The target is an ADEL-like lectin from Haliotis.

Target sequence: MKFLLLLVLLQSTLDVTEAGPLYTQDHMTCYHKVVQSLSGVYNTEMIPYAERVVSIQVAENGHYSATACILDYTYGFYRNYVWVSHGCQANFLVCYIRGRNILLICESEVGQRHLCHTHRPIRYLEFVKRLTDSTNCEEGETFGFHGEYIWVANGCKAAFRITTPIGGDAPNFPFV

Starting binder sequence: SDEEFERRLRELNRRSEALYDAKKAAGPDNHAAQAEYDRQIEEVGDQLDELLEEDEERERRAQ

Predicted starting complex, target first:
Amino acid sequence: MKFLLLLVLLQSTLDVTEAGPLYTQDHMTCYHKVVQSLSGVYNTEMIPYAERVVSIQVAENGHYSATACILDYTYGFYRNYVWVSHGCQANFLVCYIRGRNILLICESEVGQRHLCHTHRPIRYLEFVKRLTDSTNCEEGETFGFHGEYIWVANGCKAAFRITTPIGGDAPNFPFV
Amino acid sequence: SDEEFERRLRELNRRSEALYDAKKAAGPDNHAAQAEYDRQIEEVGDQLDELLEEDEERERRAQ
Repeated sequence: MKFLLLLVLLQSTLDVTEAGPLYTQDHMTCYHKVVQSLSGVYNTEMIPYAERVVSIQVAENGHYSATACILDYTYGFYRNYVWVSHGCQANFLVCYIRGRNILLICESEVGQRHLCHTHRPIRYLEFVKRLTDSTNCEEGETFGFHGEYIWVANGCKAAFRITTPIGGDAPNFPFV
Repeated sequence: SDEEFERRLRELNRRSEALYDAKKAAGPDNHAAQAEYDRQIEEVGDQLDELLEEDEERERRAQ
């Protein structure tokens, strides 16, 4: 019994080798953001330039709805989004890992749809500026994104900035 | 000018696509090639950021 307990304790201490999620903390940013579930409606807010949200908490004196704000029940986060529900309204402290921003162009001809491969998962797409001879560009109608692709349509020609995860295809798991 | 900005932007984007194609062709197990192409891709990215900043300053002066 004592020998088995000692091996279990040694095994636990031997698992400390690499800094887990701490290697990404150099890119962590925190800020305050008001998010509201008005009339009980589920609401989400995308965090610009974020690879992922890592924490959310109600700021000091930040809760102002009559309805309680309860982590993972009336508010939380998912990927690079924060969400609220059930009437929770508060000022939150949101901390996120910054993604890498990449500037790209994507162009279509009138009457055509074109896909531009960004070679990375797209967390956020920013329209930067329309290029010369472009038709009007409108998000959801003549441009958008899906997976690793920017799509443009019907003569939209623009410069875009994407936010993508840092670290490529190598996994960065603190739990392995 | 707007034409020069767009020409340089298209050139840098074409170089980036060529680097991604070369990275794919080298294969995932060629770690040295993967690292070198990633470095060059980042370098092109920095040049794109500089080009955009230069163009924004030009537009401010023209207004």

All structures and effects on binding described here come from computation, not experiment.

## Step 1: E59V

Q: Glu59, on the binder's second helix, forms a salt bridge with the target's Lys129. What does the swap E59V do?

A: The predicted effect is about neutral, and the starting design remains the parent sequence. Val59 makes no lasting target contact. The bridge seems dispensable, perhaps because the binder's Asp55 also pairs with Lys129.

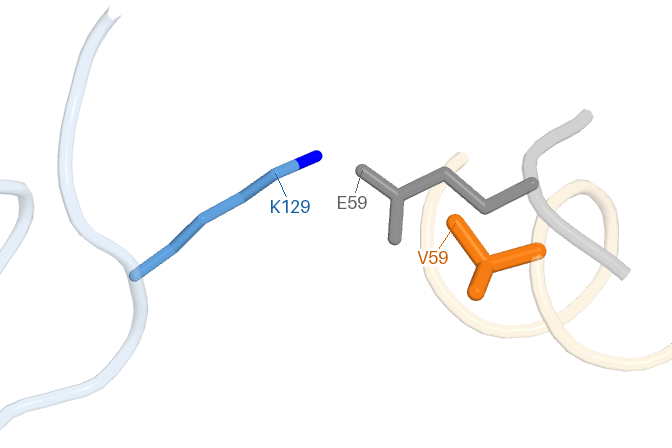
E59V near target Lys129, with the old side chain in gray, the new one in orange and target residues in blue. Here and below, any dashes link polar atoms that lie close in one sampled model; the description keeps to bonds found in a majority of the models.

## Step 2: N13F and E17S

Q: On the binder's first helix, Asn13 lies against target Leu104 and Ile105 and hydrogen-bonds to the Ile105 backbone, while Glu17 hydrogen-bonds to target His119. How do N13F and E17S fare?

A: The predicted effect is negative, so both are dropped. The binder cannot be placed reliably. Phenylalanine cannot replace the asparagine's hydrogen bond, and serine may fall short of His119, so either could be responsible.

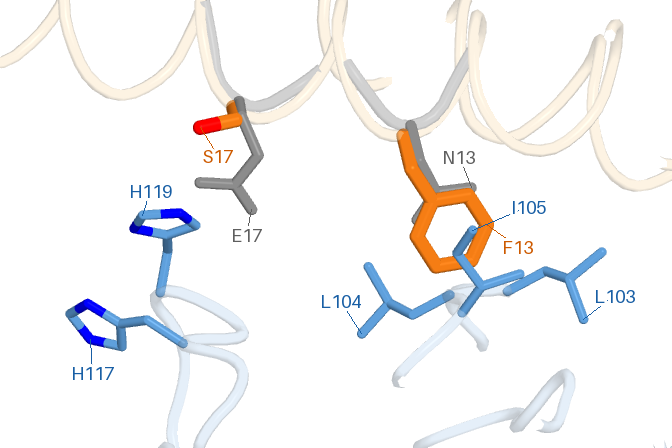
N13F and E17S overlaid on the parent's pose, near target Leu104, Ile105 and His119.

## Step 3: E6D and L9K

Q: The binder's Glu6 rests on target loop residues Leu131 and Thr132, hydrogen-bonding to the threonine's side chain and backbone. Binder Leu9 touches target Ile105. What follows from E6D with L9K?

A: This pair has a negative predicted effect and is discarded. No dependable pose emerges. Aspartate may be too short for the loop, or lysine may bring charge onto a nonpolar surface.

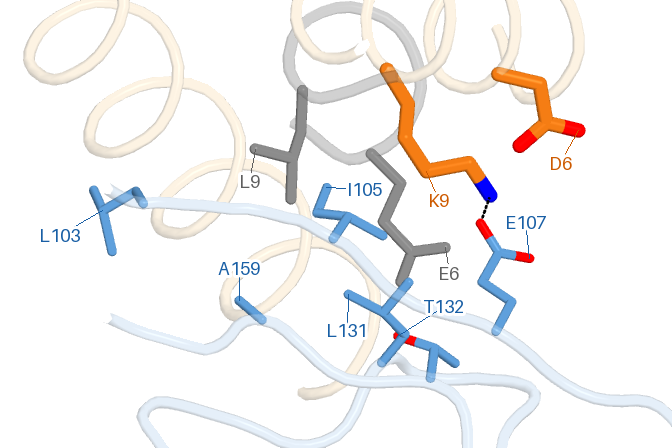
E6D and L9K beside target Ile105, Leu131 and Thr132.

## Step 4: L9V

Q: Leu9, on the binder's first helix, sits against Ile105 in a target strand. What happens with L9V?

A: The predicted effect is strongly positive, and this becomes the parent sequence. Val9 touches both target Leu103 and Ile105. Binder Asn13 gains a hydrogen bond to the Leu103 backbone, although Glu6 no longer packs against target Thr132. The smaller hydrophobic side chain probably lets the helix settle closer to the strand.

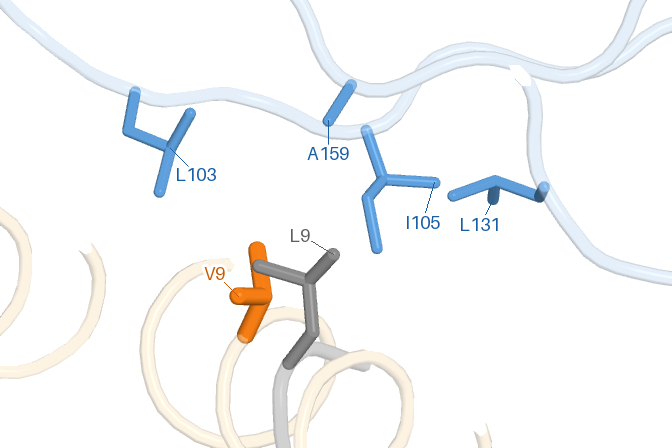
L9V next to target Leu103 and Ile105.

## Step 5: R10V

Q: The binder's Arg10 forms a salt bridge with target Glu107. How does R10V compare?

A: Here the predicted effect is strongly negative, and Arg10 stays. The model finds no convincing placement. Valine has neither the charge nor the reach to pair with Glu107, which suggests that this bridge helps anchor the first helix.

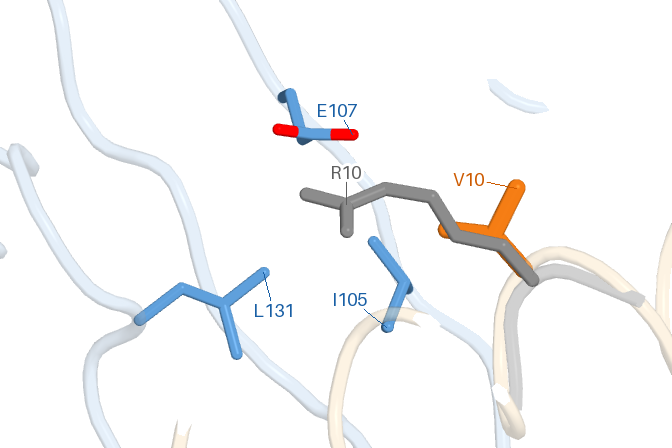
R10V overlaid on the parent's pose, near target Ile105 and Glu107.

## Step 6: D2E

Q: Near the binder's N-terminus, Asp2 pairs with target Lys129. What comes of D2E, which keeps the charge and adds a methylene group?

A: The swap is rejected, with a large negative predicted effect and an uncertain pose. Glutamate could in principle make the same salt bridge, so the contacts do not explain this result.

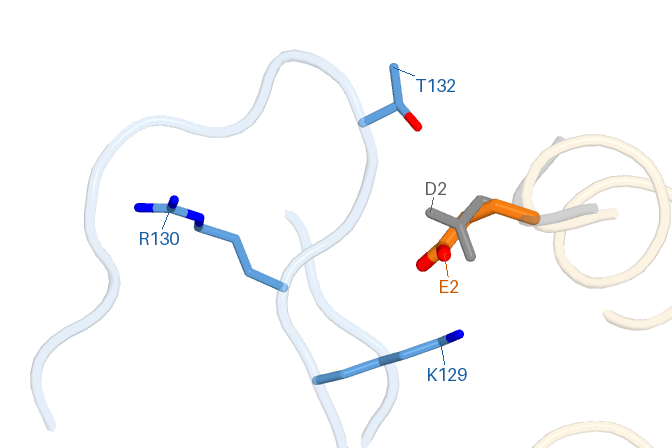
D2E overlaid on the parent's pose, near target Lys129 and Thr132.

## Step 7: E6Q and Q47E

Q: Binder Glu6 touches target Leu131 and hydrogen-bonds to Thr132, while Gln47, on the second helix, has no persistent target contact. What do E6Q and Q47E do together?

A: Their predicted effect is strongly negative, and neither is kept. The complex has no reliable arrangement. Position 6 is the likelier cause because it touches the target, but this step cannot separate the swaps.

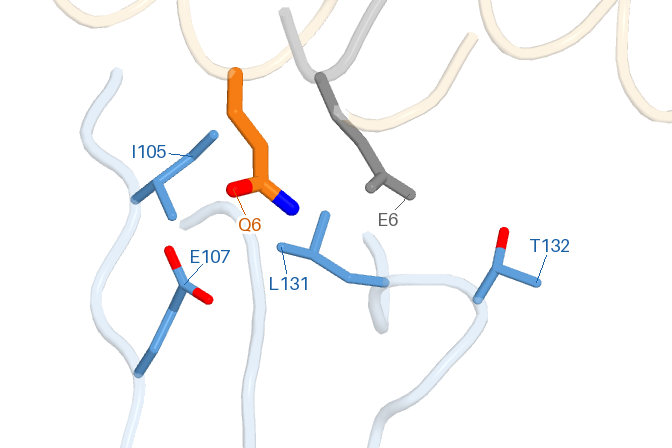
E6Q beside target Leu131 and Thr132.

## Step 8: V9I and D38I

Q: The binder's Val9 nestles against target Leu103 and Ile105, and its Asp38 makes no regular target contact. What is the result of V9I with D38I?

A: A large negative effect is predicted, leaving the parent sequence unchanged. The binder's position is unresolved. Isoleucine is as large as the original leucine and may crowd the site, though D38I could also contribute.

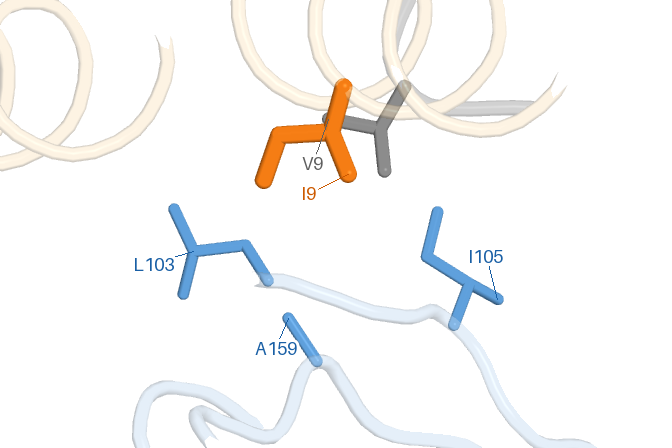
V9I facing target Leu103 and Ile105.

## Step 9: E42Q

Q: On the binder's second helix, Glu42 lies against target Arg100, forming a salt bridge and a backbone hydrogen bond with it. What does E42Q do?

A: The predicted effect is negative, so Glu42 is retained. Gln42 keeps only a hydrogen bond to Arg100. A neutral amide is apparently a poor substitute for a carboxylate beside this arginine.

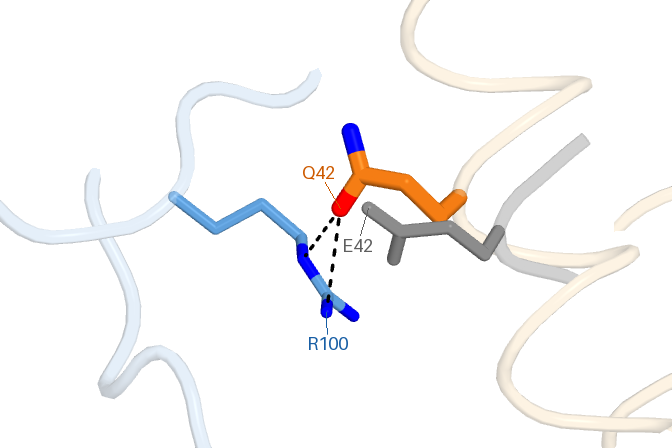
E42Q next to target Arg100.

## Step 10: D49N and E56Q

Q: Also on the second helix, binder Asp49 only grazes target Arg100 and Asn101, and Glu56 has no sustained target contact. How do D49N and E56Q fare?

A: Together they have a positive predicted effect, and both enter the parent sequence. Asn49 hydrogen-bonds to the Asn101 backbone, while Gln56 still makes no steady contact. Unlike aspartate, asparagine can donate a hydrogen bond, a plausible source of the gain, but neither swap is tested alone.

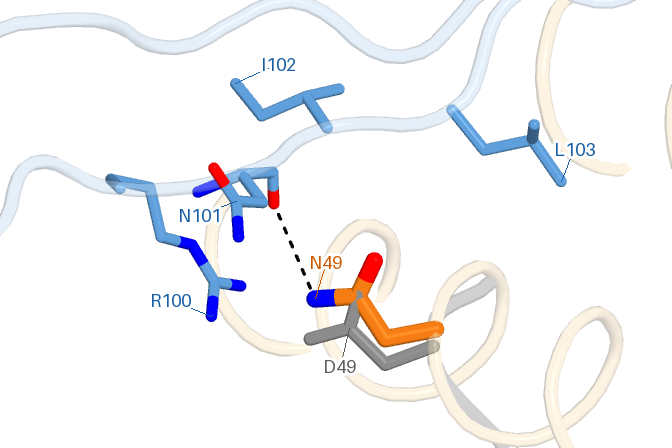
D49N beside target Arg100 and Asn101.

## Step 11: E6Q

Q: Binder Glu6 still touches target Leu131 and hydrogen-bonds to the side chain and backbone of Thr132. What does E6Q do by itself?

A: Alone, its predicted effect is strongly negative, and it is set aside. No trustworthy pose is found. This swap could therefore account for step 7. Glutamine is nearly the same size, so the loop probably favors the carboxylate as a hydrogen-bond acceptor.

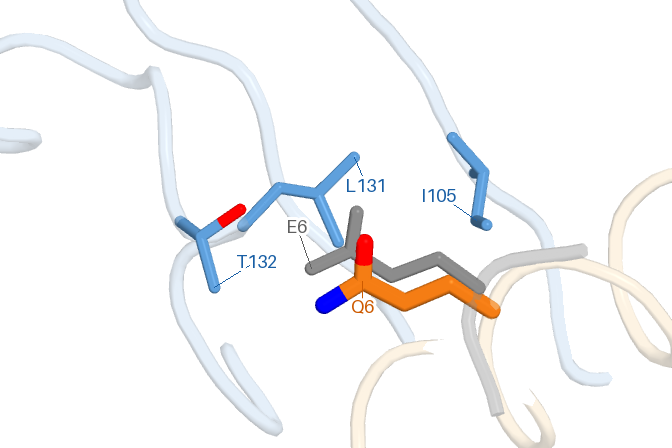
E6Q near target Ile105, Leu131 and Thr132.

## Step 12: E42Q

Q: With Asn49 and Gln56 in place, binder Glu42 keeps its packing, salt bridge and backbone hydrogen bond with target Arg100. How does E42Q compare in this setting?

A: Once more the predicted effect is negative, and the glutamate stays. This time Gln42 merely rests against Arg100. Both tests lose the salt bridge, strengthening the inference that charge matters here.

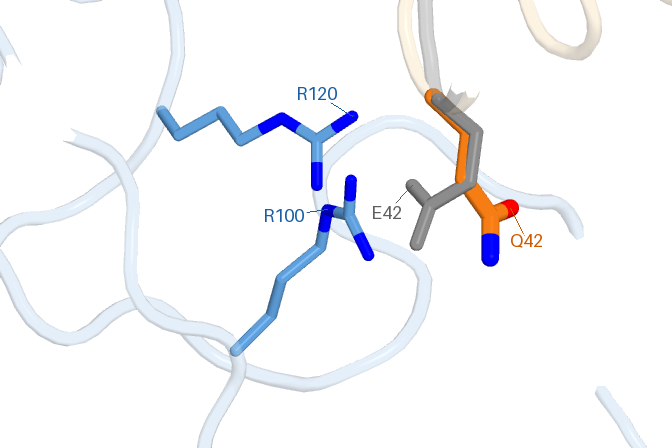
E42Q near target Arg100 and Arg120.

## Step 13: R10E and D46E

Q: Binder Arg10 forms a salt bridge with target Glu107, and binder Asp46 forms one with target Arg100. What follows from R10E with D46E?

A: The predicted effect is large and negative, so neither goes forward. The binding mode is uncertain. Glu10 would probably repel Glu107, and step 5 shows that replacing Arg10 can be enough for such a loss. Little can be concluded about D46E.

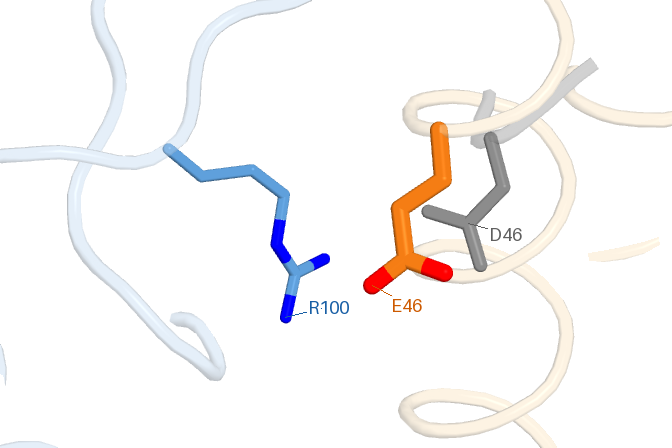
D46E beside target Arg100.

## Step 14: G45Y and E59I

Q: On the binder's second helix, Gly45 scarcely reaches target Arg100, and Glu59 pairs with target Lys129. What happens with G45Y and E59I?

A: The predicted effect is positive, making this the new parent sequence. Tyr45 lies against target Arg100 and Ile102, while binder Glu42 gives up its packing on Arg100. Ile59 only brushes Lys129. Since E59V was about neutral, the likelier contributor is tyrosine filling the space over glycine, though that swap is not isolated.

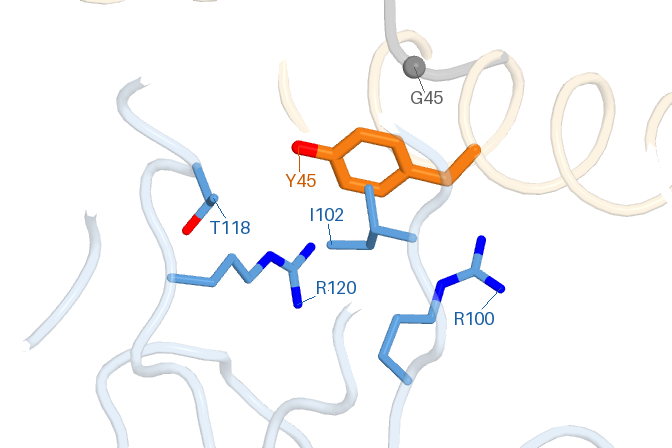
G45Y among target Arg100, Ile102 and Arg120.

## Step 15: F5Q and E6F

Q: Binder Phe5 sits against target Leu103 and Lys129, and Glu6 touches target Leu131 and hydrogen-bonds to Thr132. What do F5Q and E6F do?

A: Both are dropped, as the predicted effect is strongly negative. The binder shifts. Gln5 has no stable contact, and Phe6 touches target Ile105, Lys129, Leu131 and Ala159 without the Thr132 hydrogen bonds. Some contacts appear elsewhere, but binder Leu48 leaves target Leu103, and binder Glu42 and Asp46 lose hydrogen bonds to target Arg100 and Tyr49, respectively. The new packing apparently cannot make up for these losses.

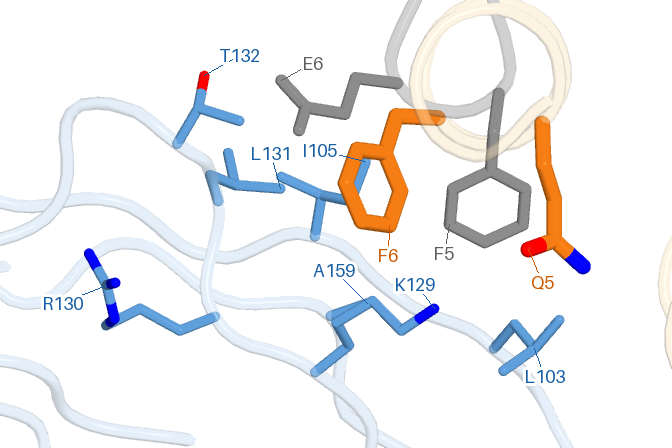
F5Q and E6F near target Leu103, Ile105, Lys129, Leu131 and Thr132.

## Step 16: E17D and Y45E

Q: Binder Glu17 touches and hydrogen-bonds to target His119, and binder Tyr45 covers target Arg100 and Ile102. How do E17D and Y45E compare?

A: The predicted effect is roughly neutral, so the parent sequence stands. Asp17 keeps the hydrogen bond but not the packing. Glu45 still touches Ile102 and forms salt bridges with target Arg100 and Arg120, while binder Glu42 loses its bridges to both. The new acid seems to take over an existing role.

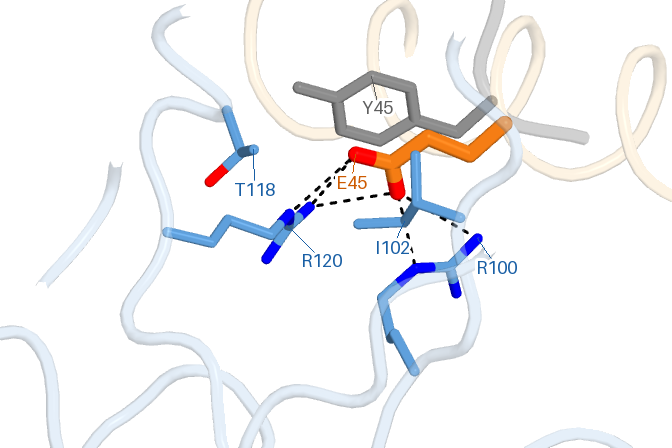
Y45E among target Arg100, Ile102 and Arg120.

## Step 17: V9A and N49W

Q: Binder Val9 contacts target Leu103 and Ile105, and binder Asn49 hydrogen-bonds to the target's Asn101 backbone. What comes of V9A with N49W?

A: A negative effect is predicted, and neither swap is adopted. Ala9 reaches only Ile105. Trp49 lies against target Met46, Asn101 and Arg161 without the hydrogen bond. Binder Arg10 and Asn13 gain some packing, but Phe5 and Asn13 lose their contacts with Leu103, and Glu42 loses its backbone hydrogen bond to Arg100. Alanine may be too small, or tryptophan's bulk a poor trade for the amide.

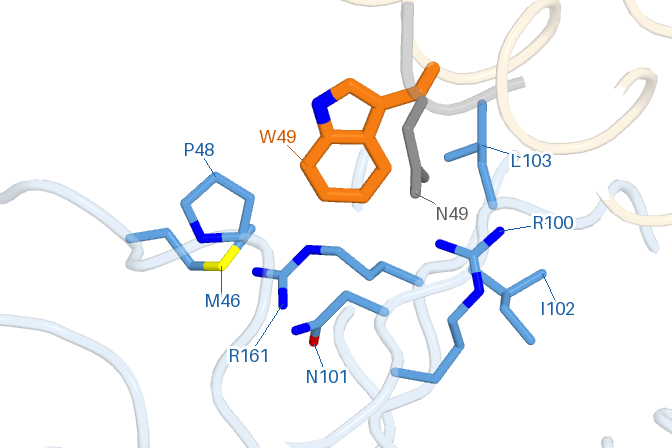
N49W near target Met46, Asn101 and Arg161.

## What the predictions favor

The best design comes from step 14 and carries L9V, G45Y, D49N, E56Q and E59I. Its interface is confidently modelled, and it is predicted to bind far better than the start.

Final binder sequence: SDEEFERRVRELNRRSEALYDAKKAAGPDNHAAQAEYDRQIEEVYDQLNELLEEDQERIRRAQ

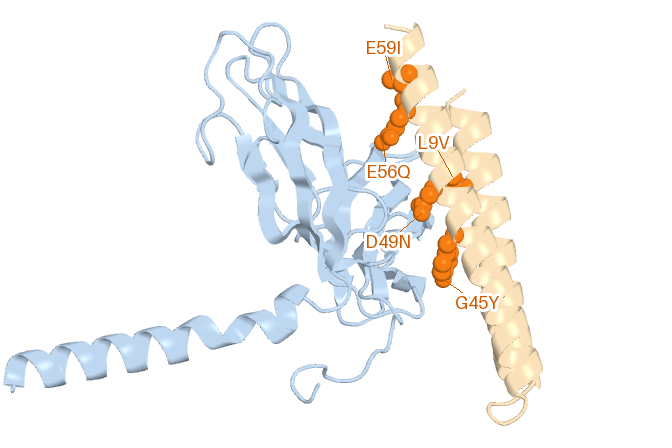
The whole final complex, with the target in pale blue, the binder in pale orange and side chains that differ from the start as orange spheres.

The predictions favor nonpolar cover for target Leu103 and Ile105, supplied by binder Phe5, Val9, Leu48 and Leu52. Position 9 appears to need a compact hydrophobic side chain: valine clearly beats leucine, and alanine, isoleucine and lysine occur only in paired swaps that lose ground.

Around this patch, the favored binder has Glu6 for the target's Thr132 loop, Arg10 for Glu107, Asp2 for Lys129, and Glu42 and Asp46 for Arg100. Its Asn13 and Asn49 offer amides to the target's strand backbone, and an acid at position 17 meets His119. Position 45 accepts tyrosine or glutamate against target Ile102, while position 59 can do without its charge.

The predictions argue against neutralizing Glu6 or Glu42, replacing Arg10, lengthening Asp2 and, less certainly, trading the hydrogen bonds at positions 6, 13 and 49 for aromatic bulk.